Client: The target is a surface-adhesin protein E-like domain-containing protein from Brevundimonas. My 66-residue minibinder covers a face built from strands and loops, greasy in the middle and polar or charged around the edge. Here are the starting sequences. What does that surface offer a binder?

Target sequence: MLAILLAAALQTTAPQPDDHDLVLSSVGRFAVFADRTSLERDGEMVTIRALQVVEPGFEAGGRAYAGGWSNWRFDCAARTGDRLDFASLAEDGTEGPATPDSTPPAPVSPGGDMGDLFDIACAGARSEAETVTSVTAAVSRGRALLAELDGPGPTD
Starting binder sequence: SALERIERLLLELEEASPNVALGTIFYFVQTYGGGRPPDFDDEEVMRRLLEHIERRLAEVRAAQAQ

Modelled complex:
Amino acid sequence: MLAILLAAALQTTAPQPDDHDLVLSSVGRFAVFADRTSLERDGEMVTIRALQVVEPGFEAGGRAYAGGWSNWRFDCAARTGDRLDFASLAEDGTEGPATPDSTPPAPVSPGGDMGDLFDIACAGARSEAETVTSVTAAVSRGRALLAELDGPGPTD
Amino acid sequence: SALERIERLLLELEEASPNVALGTIFYFVQTYGGGRPPDFDDEEVMRRLLEHIERRLAEVRAAQAQ
């Protein structure tokens, strides 16, 4: 018991930058990935980090971004979502500071970004789907998926 | 107009905290827009966006004053 605890402590002296378990949740305005390594459950409440990937060349306020991280808390019984914090992801891969979000919980409609993420967090959706283990891979895959949506409709 | 006020408030928010401003835009898309850009012609959506931005700006400014 003690040797196992000491070995675990020595192995985790710092988080590894690419130790994620990112599953594609939805593709729309963003390609959204849920990080299953971040999943925590406290009774009916589940928290999970989600990475929103944006297309190449996205800028806001003259700054180039690859996306952003949202830390969501879902009430799986009441079907509500509460964004606890947000951290920008710069184009160069730099994560900005996580800023708390006091916005009250809101209902989660079926489908869309929030519905699909809720299903992963609360119902174990996509449990057998392939994942990527790095933010770089998620950004690359998400941008490829966004590019597949970027084009004329069937009649254009 | 409501859109002009929202644009000004978003610029103020971005100046105070670029990270909060980006996070606010992402929140709008994911919640009010359902994973798509919000309908800026919808008066109820615009009112909710305005109220949301005003609250976030006040929170950021209060945190920075401490």

Consultant: The target's greasy center is formed by Phe30, Val54, Phe58, Tyr65 and Phe86. Around it lie the positive Arg29 and Arg63, the negative Asp113, and a loop running from Gly96 to Thr103. The binder's second helix crosses the center with Leu22 and Phe26, while its third helix reaches the loop. All of this is modelled: the structures and the verdicts on binding are predictions, not measurements.

Client: Start in the center. What happens with leucine 22 to tyrosine and phenylalanine 26 to leucine together?

Consultant: Predicted affinity is far lower, so the starting binder remains the working design. Leu22 packs against the target's Phe58, Tyr65, Phe86 and Ser88, and Phe26 against Phe30, Gln52, Val54, Gly67 and Phe86. With both changed, the model finds no placement it trusts, so there are no new contacts to read. Perhaps the pair no longer fills the greasy center properly, but the two mutations can't be separated.

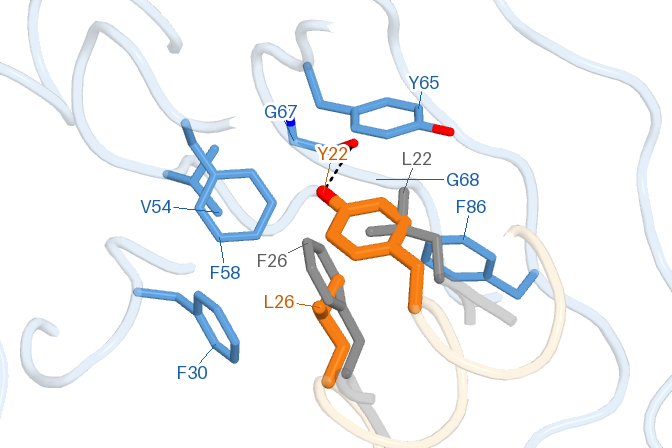
Leucine 22 to tyrosine and phenylalanine 26 to leucine near the target's Phe30, Val54, Phe58, Tyr65 and Phe86, with old side chains gray, new ones orange and target residues blue. Here and below, any dashes link polar atoms that lie close in one sampled model; the text follows the consensus of the predictions, so the two can differ.

Client: Now glycine 34 to glutamate, in the loop after helix 2, with valine 60 to alanine in helix 3?

Consultant: The modelled interaction is about as strong as before, and the working design stays. Gly34 only grazes the target's Gly112 and Asp113; Glu34 grazes those and Ser109. Residue 60 has no steady contact in either form. Such marginal positions plausibly have little to lose.

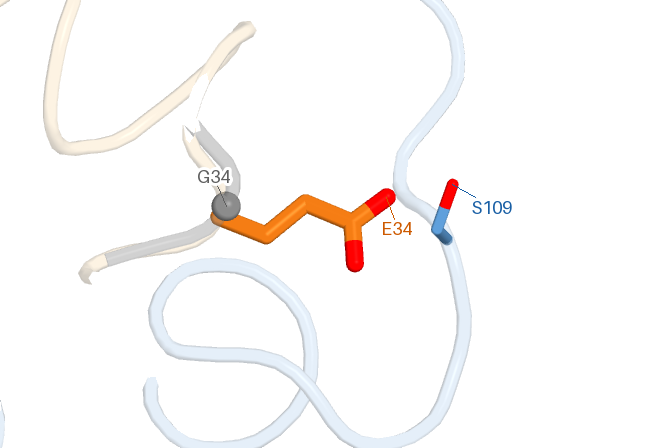
Glycine 34 to glutamate, with the target's Ser109.

Client: And one position earlier, glycine 33 to aspartate?

Consultant: No real change is predicted, so it isn't carried forward. Neither Gly33 nor Asp33 steadily touches the target. Nearby, the binder's Gln30 trades Phe30 and Gln52 for Trp72, a reshuffle that appears neutral overall.

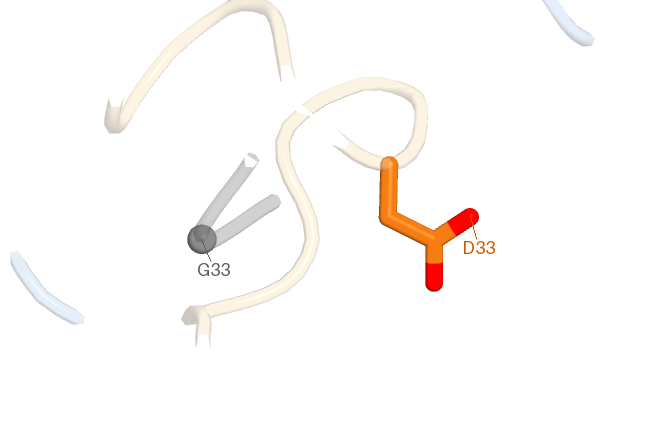
Glycine 33 to aspartate, with the old binder laid onto the new pose and no target residue close enough to be drawn.

Client: Helix 3 next. What does arginine 56 to alanine do?

Consultant: It leaves predicted affinity essentially level, and the working design is kept. Arg56's side chain hydrogen-bonds to the backbone of the target's Pro100 and packs against Asp101. Ala56 is too short to keep either contact. The level result suggests that this polar contact at the rim adds little here.

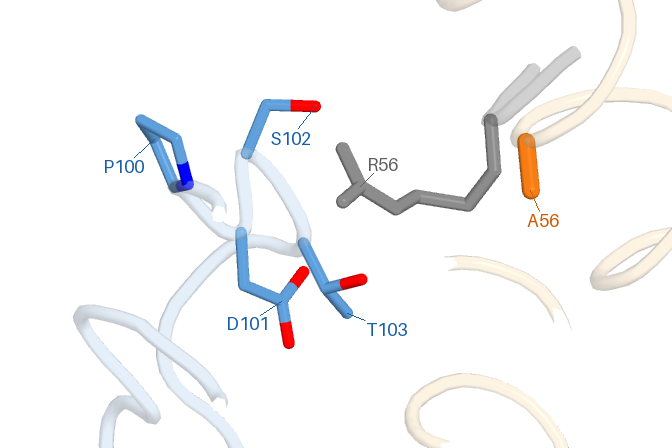
Arginine 56 to alanine, with the target's Pro100, Asp101, Ser102 and Thr103.

Client: Try valine 29 to alanine, near the end of helix 2, plus glutamate 59 to arginine in helix 3.

Consultant: That is a far poorer predicted binder, and it is dropped. Val29 packs on the target's Arg29 and Phe30, whereas the smaller Ala29 keeps only Phe30. Arg59 still hydrogen-bonds to Ser102, as Glu59 did. Lost greasy contact at 29 may contribute, but the pair leaves the blame open.

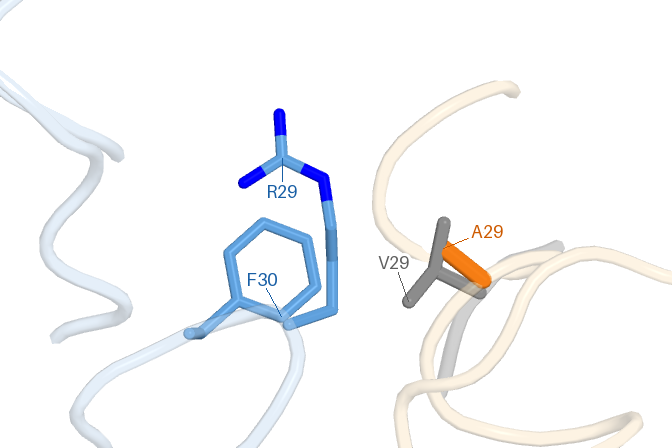
Valine 29 to alanine, with the target's Arg29 and Phe30.

Client: What about asparagine 19 to methionine, early in helix 2, with proline 37 to glutamate in the loop?

Consultant: This pair is predicted to destabilize the complex, so neither mutation is kept. Asn19's side chain hydrogen-bonds to the target's backbone at Phe86, Ser88 and Pro97, and to the side chains of Ser88 and Thr99. Met19 can only pack, against Ser88 and Pro97. Pro37 packs on the target's Arg29, which Glu37 merely grazes. The lost hydrogen bonds are a likely cost, though the share of each mutation is unknown.

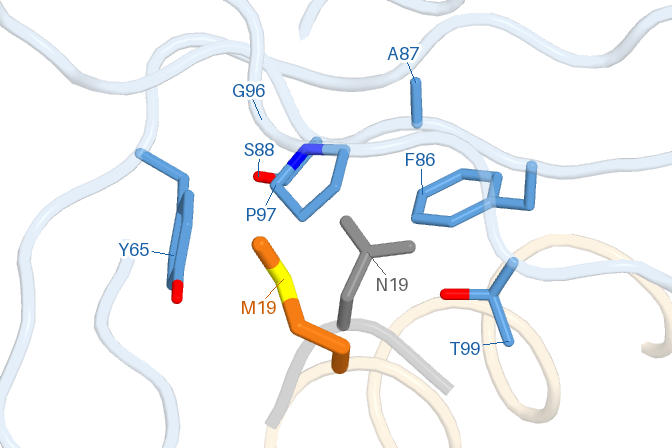
Asparagine 19 to methionine, with the target's Phe86, Ser88, Gly96, Pro97 and Thr99.

Client: Leucine 22 to isoleucine together with glutamine 30 to lysine?

Consultant: Predicted affinity is lower, and the working design stands. Ile22 keeps Phe58, Tyr65 and Phe86, swapping Ser88 for Ala60. Lys30 forms a salt bridge with the target's Asp113 and touches Trp72 and Met114, but gives up Gln30's packing on Phe30 and Gln52. The new charge pairing evidently doesn't rescue the combination.

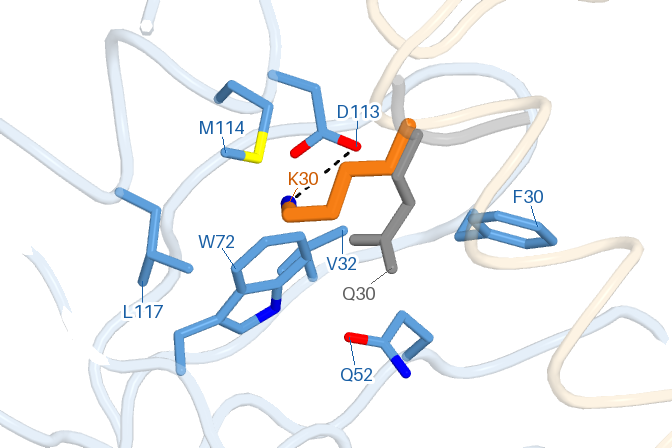
Glutamine 30 to lysine, with the target's Phe30, Gln52, Trp72, Asp113 and Met114.

Client: Glutamate 59 to leucine, on its own this time?

Consultant: The prediction hardly moves, so the mutation is not carried forward. Glu59 hydrogen-bonds to the target's Ser102; Leu59 can't, and just brushes it. That bond at the edge is probably worth little by itself.

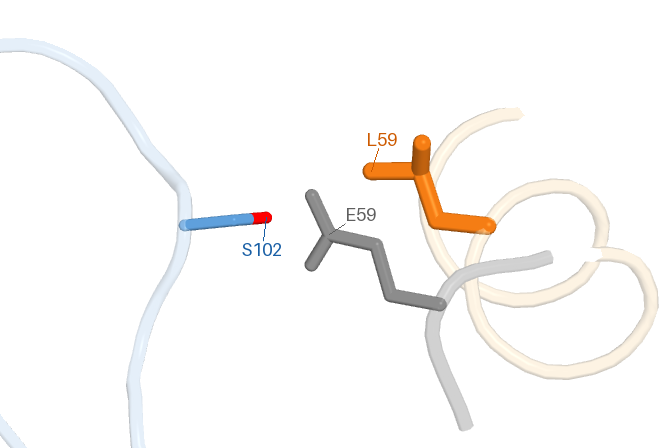
Glutamate 59 to leucine, with the target's Ser102.

Client: Then phenylalanine 26 to glutamine, paired with glutamate 59 to glutamine?

Consultant: The modelled interaction gets much weaker, and the pair is rejected. Phe26 packs on the target's Phe30, Gln52, Val54, Gly67 and Phe86; Gln26 loses Val54 and Gly67. Gln59 only brushes Ser102, much as Leu59 did at no clear cost. A polar side chain in the greasy center is therefore the likelier problem.

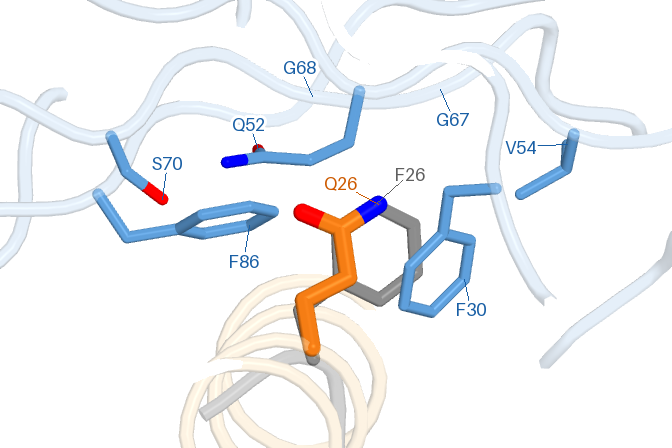
Phenylalanine 26 to glutamine, with the target's Phe30, Gln52, Val54, Gly67 and Phe86.

Client: How does leucine 22 to phenylalanine fare as a single mutation?

Consultant: It makes a poorer predicted binder, so Leu22 stays. Phe22 retains every target contact of Leu22 and adds Ala60, so the contact list doesn't explain the drop. The larger ring may fit less comfortably there.

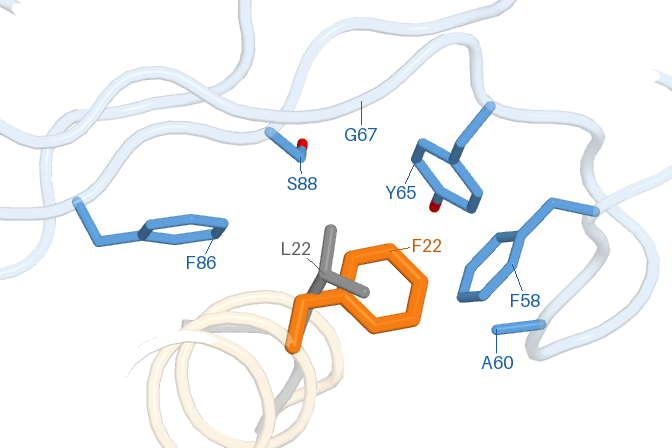
Leucine 22 to phenylalanine, with the target's Phe58, Ala60, Tyr65, Phe86 and Ser88.

Client: And leucine 22 to arginine with phenylalanine 26 to alanine?

Consultant: Predicted affinity falls a long way, and the working design is unchanged. Again the model offers no trustworthy placement, so the new contacts can't be read. Placing a charge and removing a large aromatic side chain both run against a greasy surface, but the design doesn't say which matters more.

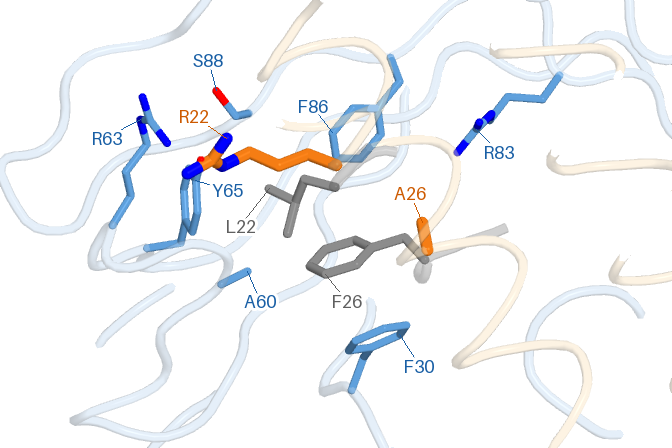
Leucine 22 to arginine and phenylalanine 26 to alanine, laid onto the earlier design's pose, with the target's Phe30, Ala60, Arg63, Tyr65 and Phe86.

Client: Leucine 22 to isoleucine alone, then, leaving glutamine 30 in place?

Consultant: This one is a better predicted binder, and it becomes the working design. Ile22 packs on the target's Phe58, Ala60, Tyr65 and Phe86, exchanging Ser88 for Ala60. Isoleucine stays greasy without adding bulk, which seems to suit the site. The comparison also points to Lys30 as the harmful partner in the earlier pair.

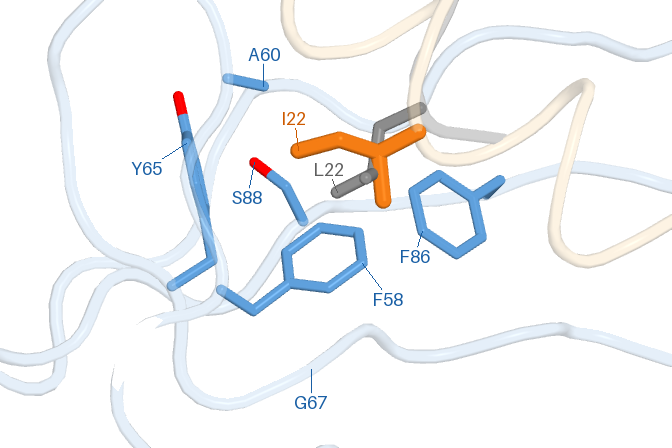
Leucine 22 to isoleucine, with the target's Phe58, Ala60, Tyr65, Phe86 and Ser88.

Client: On that new background, glycine 34 to glutamate with arginine 36 to glutamate?

Consultant: The pair is predicted to destabilize the complex, so both are left out. Glu34 again just grazes Ser109, Gly112 and Asp113. Arg36 brushes the target's Arg29, while Glu36 has no steady contact, and neighboring Pro37 loses its packing on Arg29. That loosened loop may matter, but neither mutation can be singled out.

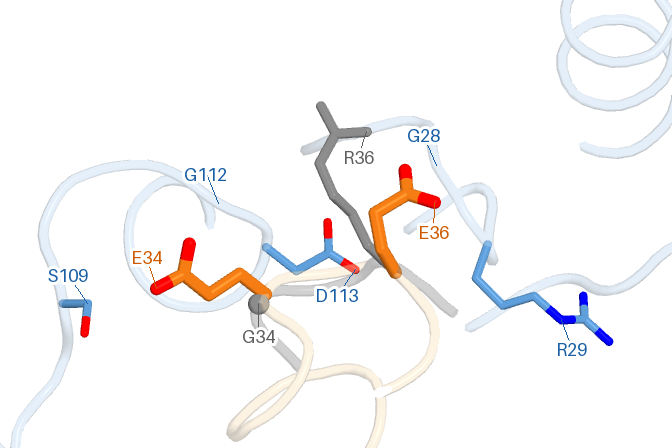
Glycine 34 to glutamate and arginine 36 to glutamate, with the target's Arg29, Ser109, Gly112 and Asp113.

Client: Does glycine 33 to aspartate behave differently now that residue 22 is isoleucine?

Consultant: Yes, predicted affinity is now lower rather than level, and Gly33 remains. Residue 33 still touches nothing on the target in either form. However, the binder's Gly35 loses a backbone-to-backbone hydrogen bond with the target's Arg29, and Pro37 loses its packing there. An indirect effect through the loop is possible.

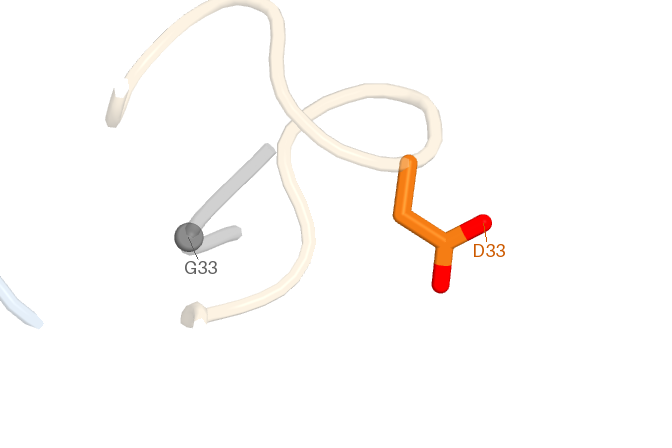
Glycine 33 to aspartate on the isoleucine 22 background, with the old binder laid onto the new pose and no target residue close enough to be drawn.

Client: At the start of helix 2, what does proline 18 to leucine do?

Consultant: The modelled interaction gets stronger, and Leu18 joins Ile22 in the working design. Pro18 packs on the target's Ala60 and Gly61; Leu18 keeps both and reaches Arg63 and Tyr65. Its longer greasy side chain probably covers more of this edge.

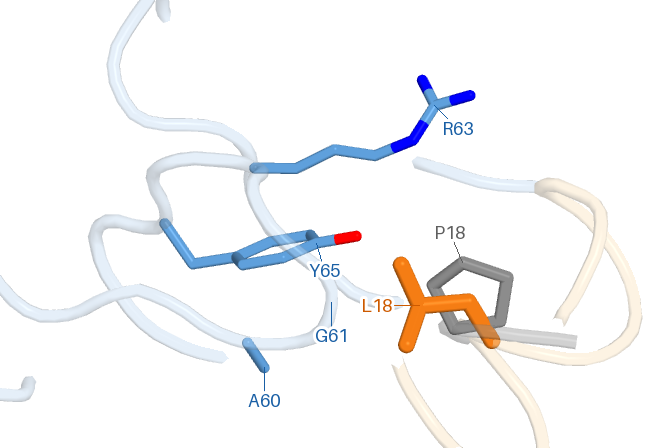
Proline 18 to leucine, with the target's Ala60, Gly61, Arg63 and Tyr65.

Client: Two in helix 3: methionine 46 to alanine and valine 60 to phenylalanine?

Consultant: Together they are predicted to stabilize the complex, so both enter the working design. Residue 46 has no steady target contact before or after. Val60 has none either, but Phe60 packs on the target's Thr99. The larger aromatic side chain may explain the gain, though neither mutation is tested alone.

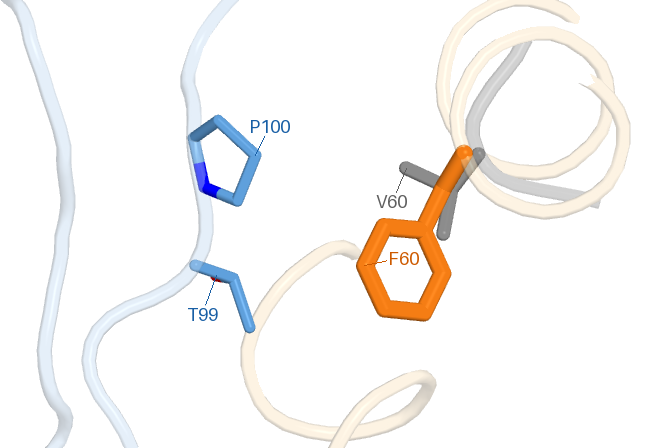
Valine 60 to phenylalanine, with the target's Thr99 and Pro100.

Client: With those in place, arginine 36 to glutamate and arginine 56 to alanine?

Consultant: Much poorer predicted binding, so both arginines stay. Arg36's backbone hydrogen-bonds to the target's Arg29, and Arg56's side chain to Thr103; Glu36 and Ala56 hold no steady contact. The whole pose shifts, and Leu10, Leu11 and Glu15 on the binder lose target contacts too. The damage can't be pinned on one mutation.

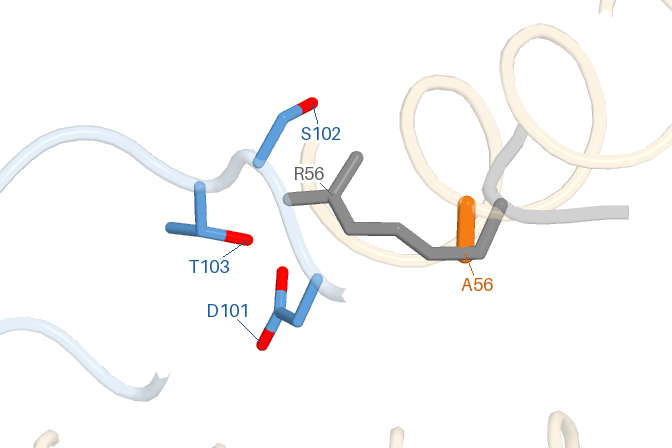
Arginine 56 to alanine, with the target's Asp101, Ser102 and Thr103.

Client: And valine 29 to histidine?

Consultant: Predicted affinity is far lower, and Val29 is retained. His29 still packs on the target's Arg29 and Phe30, but the residue's backbone hydrogen bond to Arg29 disappears and the binder shifts. A bulkier, more polar side chain seems ill-suited to this spot.

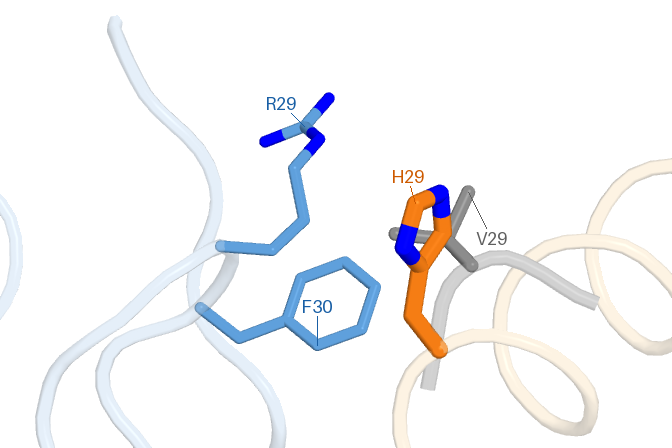
Valine 29 to histidine, with the target's Arg29 and Phe30.

Client: So which design comes out on top?

Consultant: The working design carrying Leu18, Ile22, Ala46 and Phe60. It is predicted to bind far better than the starting binder, and its modelled interface is confident.

Final binder sequence: SALERIERLLLELEEASLNVAIGTIFYFVQTYGGGRPPDFDDEEVARRLLEHIERRLAEFRAAQAQ

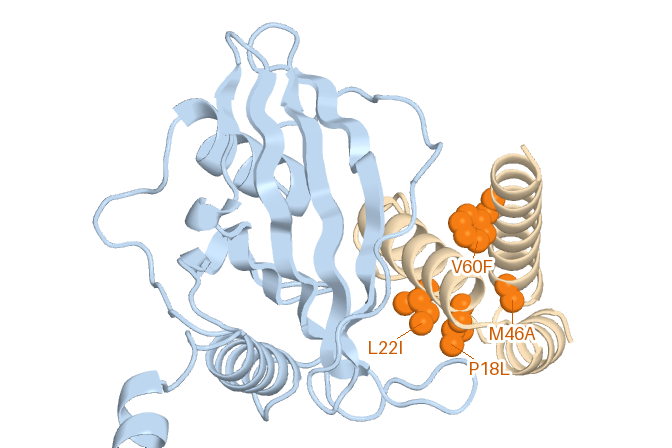
The whole final complex, with the target pale blue, the binder pale orange and the side chains that differ from the start shown as orange spheres.

Client: What does this target want from a binder?

Consultant: The predictions favor a greasy stripe along helix 2. Position 22 wants a compact greasy side chain: isoleucine is favored over leucine, and phenylalanine is disfavored. Position 26 appears to want phenylalanine, since every design replacing it does far worse, though always with a second mutation. Keep valine at 29; histidine alone is costly, and alanine is suspect. Leucine at 18 extends the stripe toward the target's Ala60 and Gly61.

Around that stripe, asparagine at 19 is worth keeping for its hydrogen bonds to Ser88 and to the backbone at Pro97, although its replacement was tested only in a pair. Glutamine at 30 looks safer than lysine, despite nearby Asp113. On helix 3, phenylalanine at 60 is a promising partner for Thr99, with credit shared with alanine 46. The polar contacts of 56 and 59 look dispensable singly in the starting binder, which doesn't guarantee the same later.

Avoid charge or excess bulk in the greasy center, and be wary of acids in the loop from 33 to 37. There, glycine 33 to aspartate goes from neutral to harmful as the background changes, so a mutation is best judged again whenever the working design moves.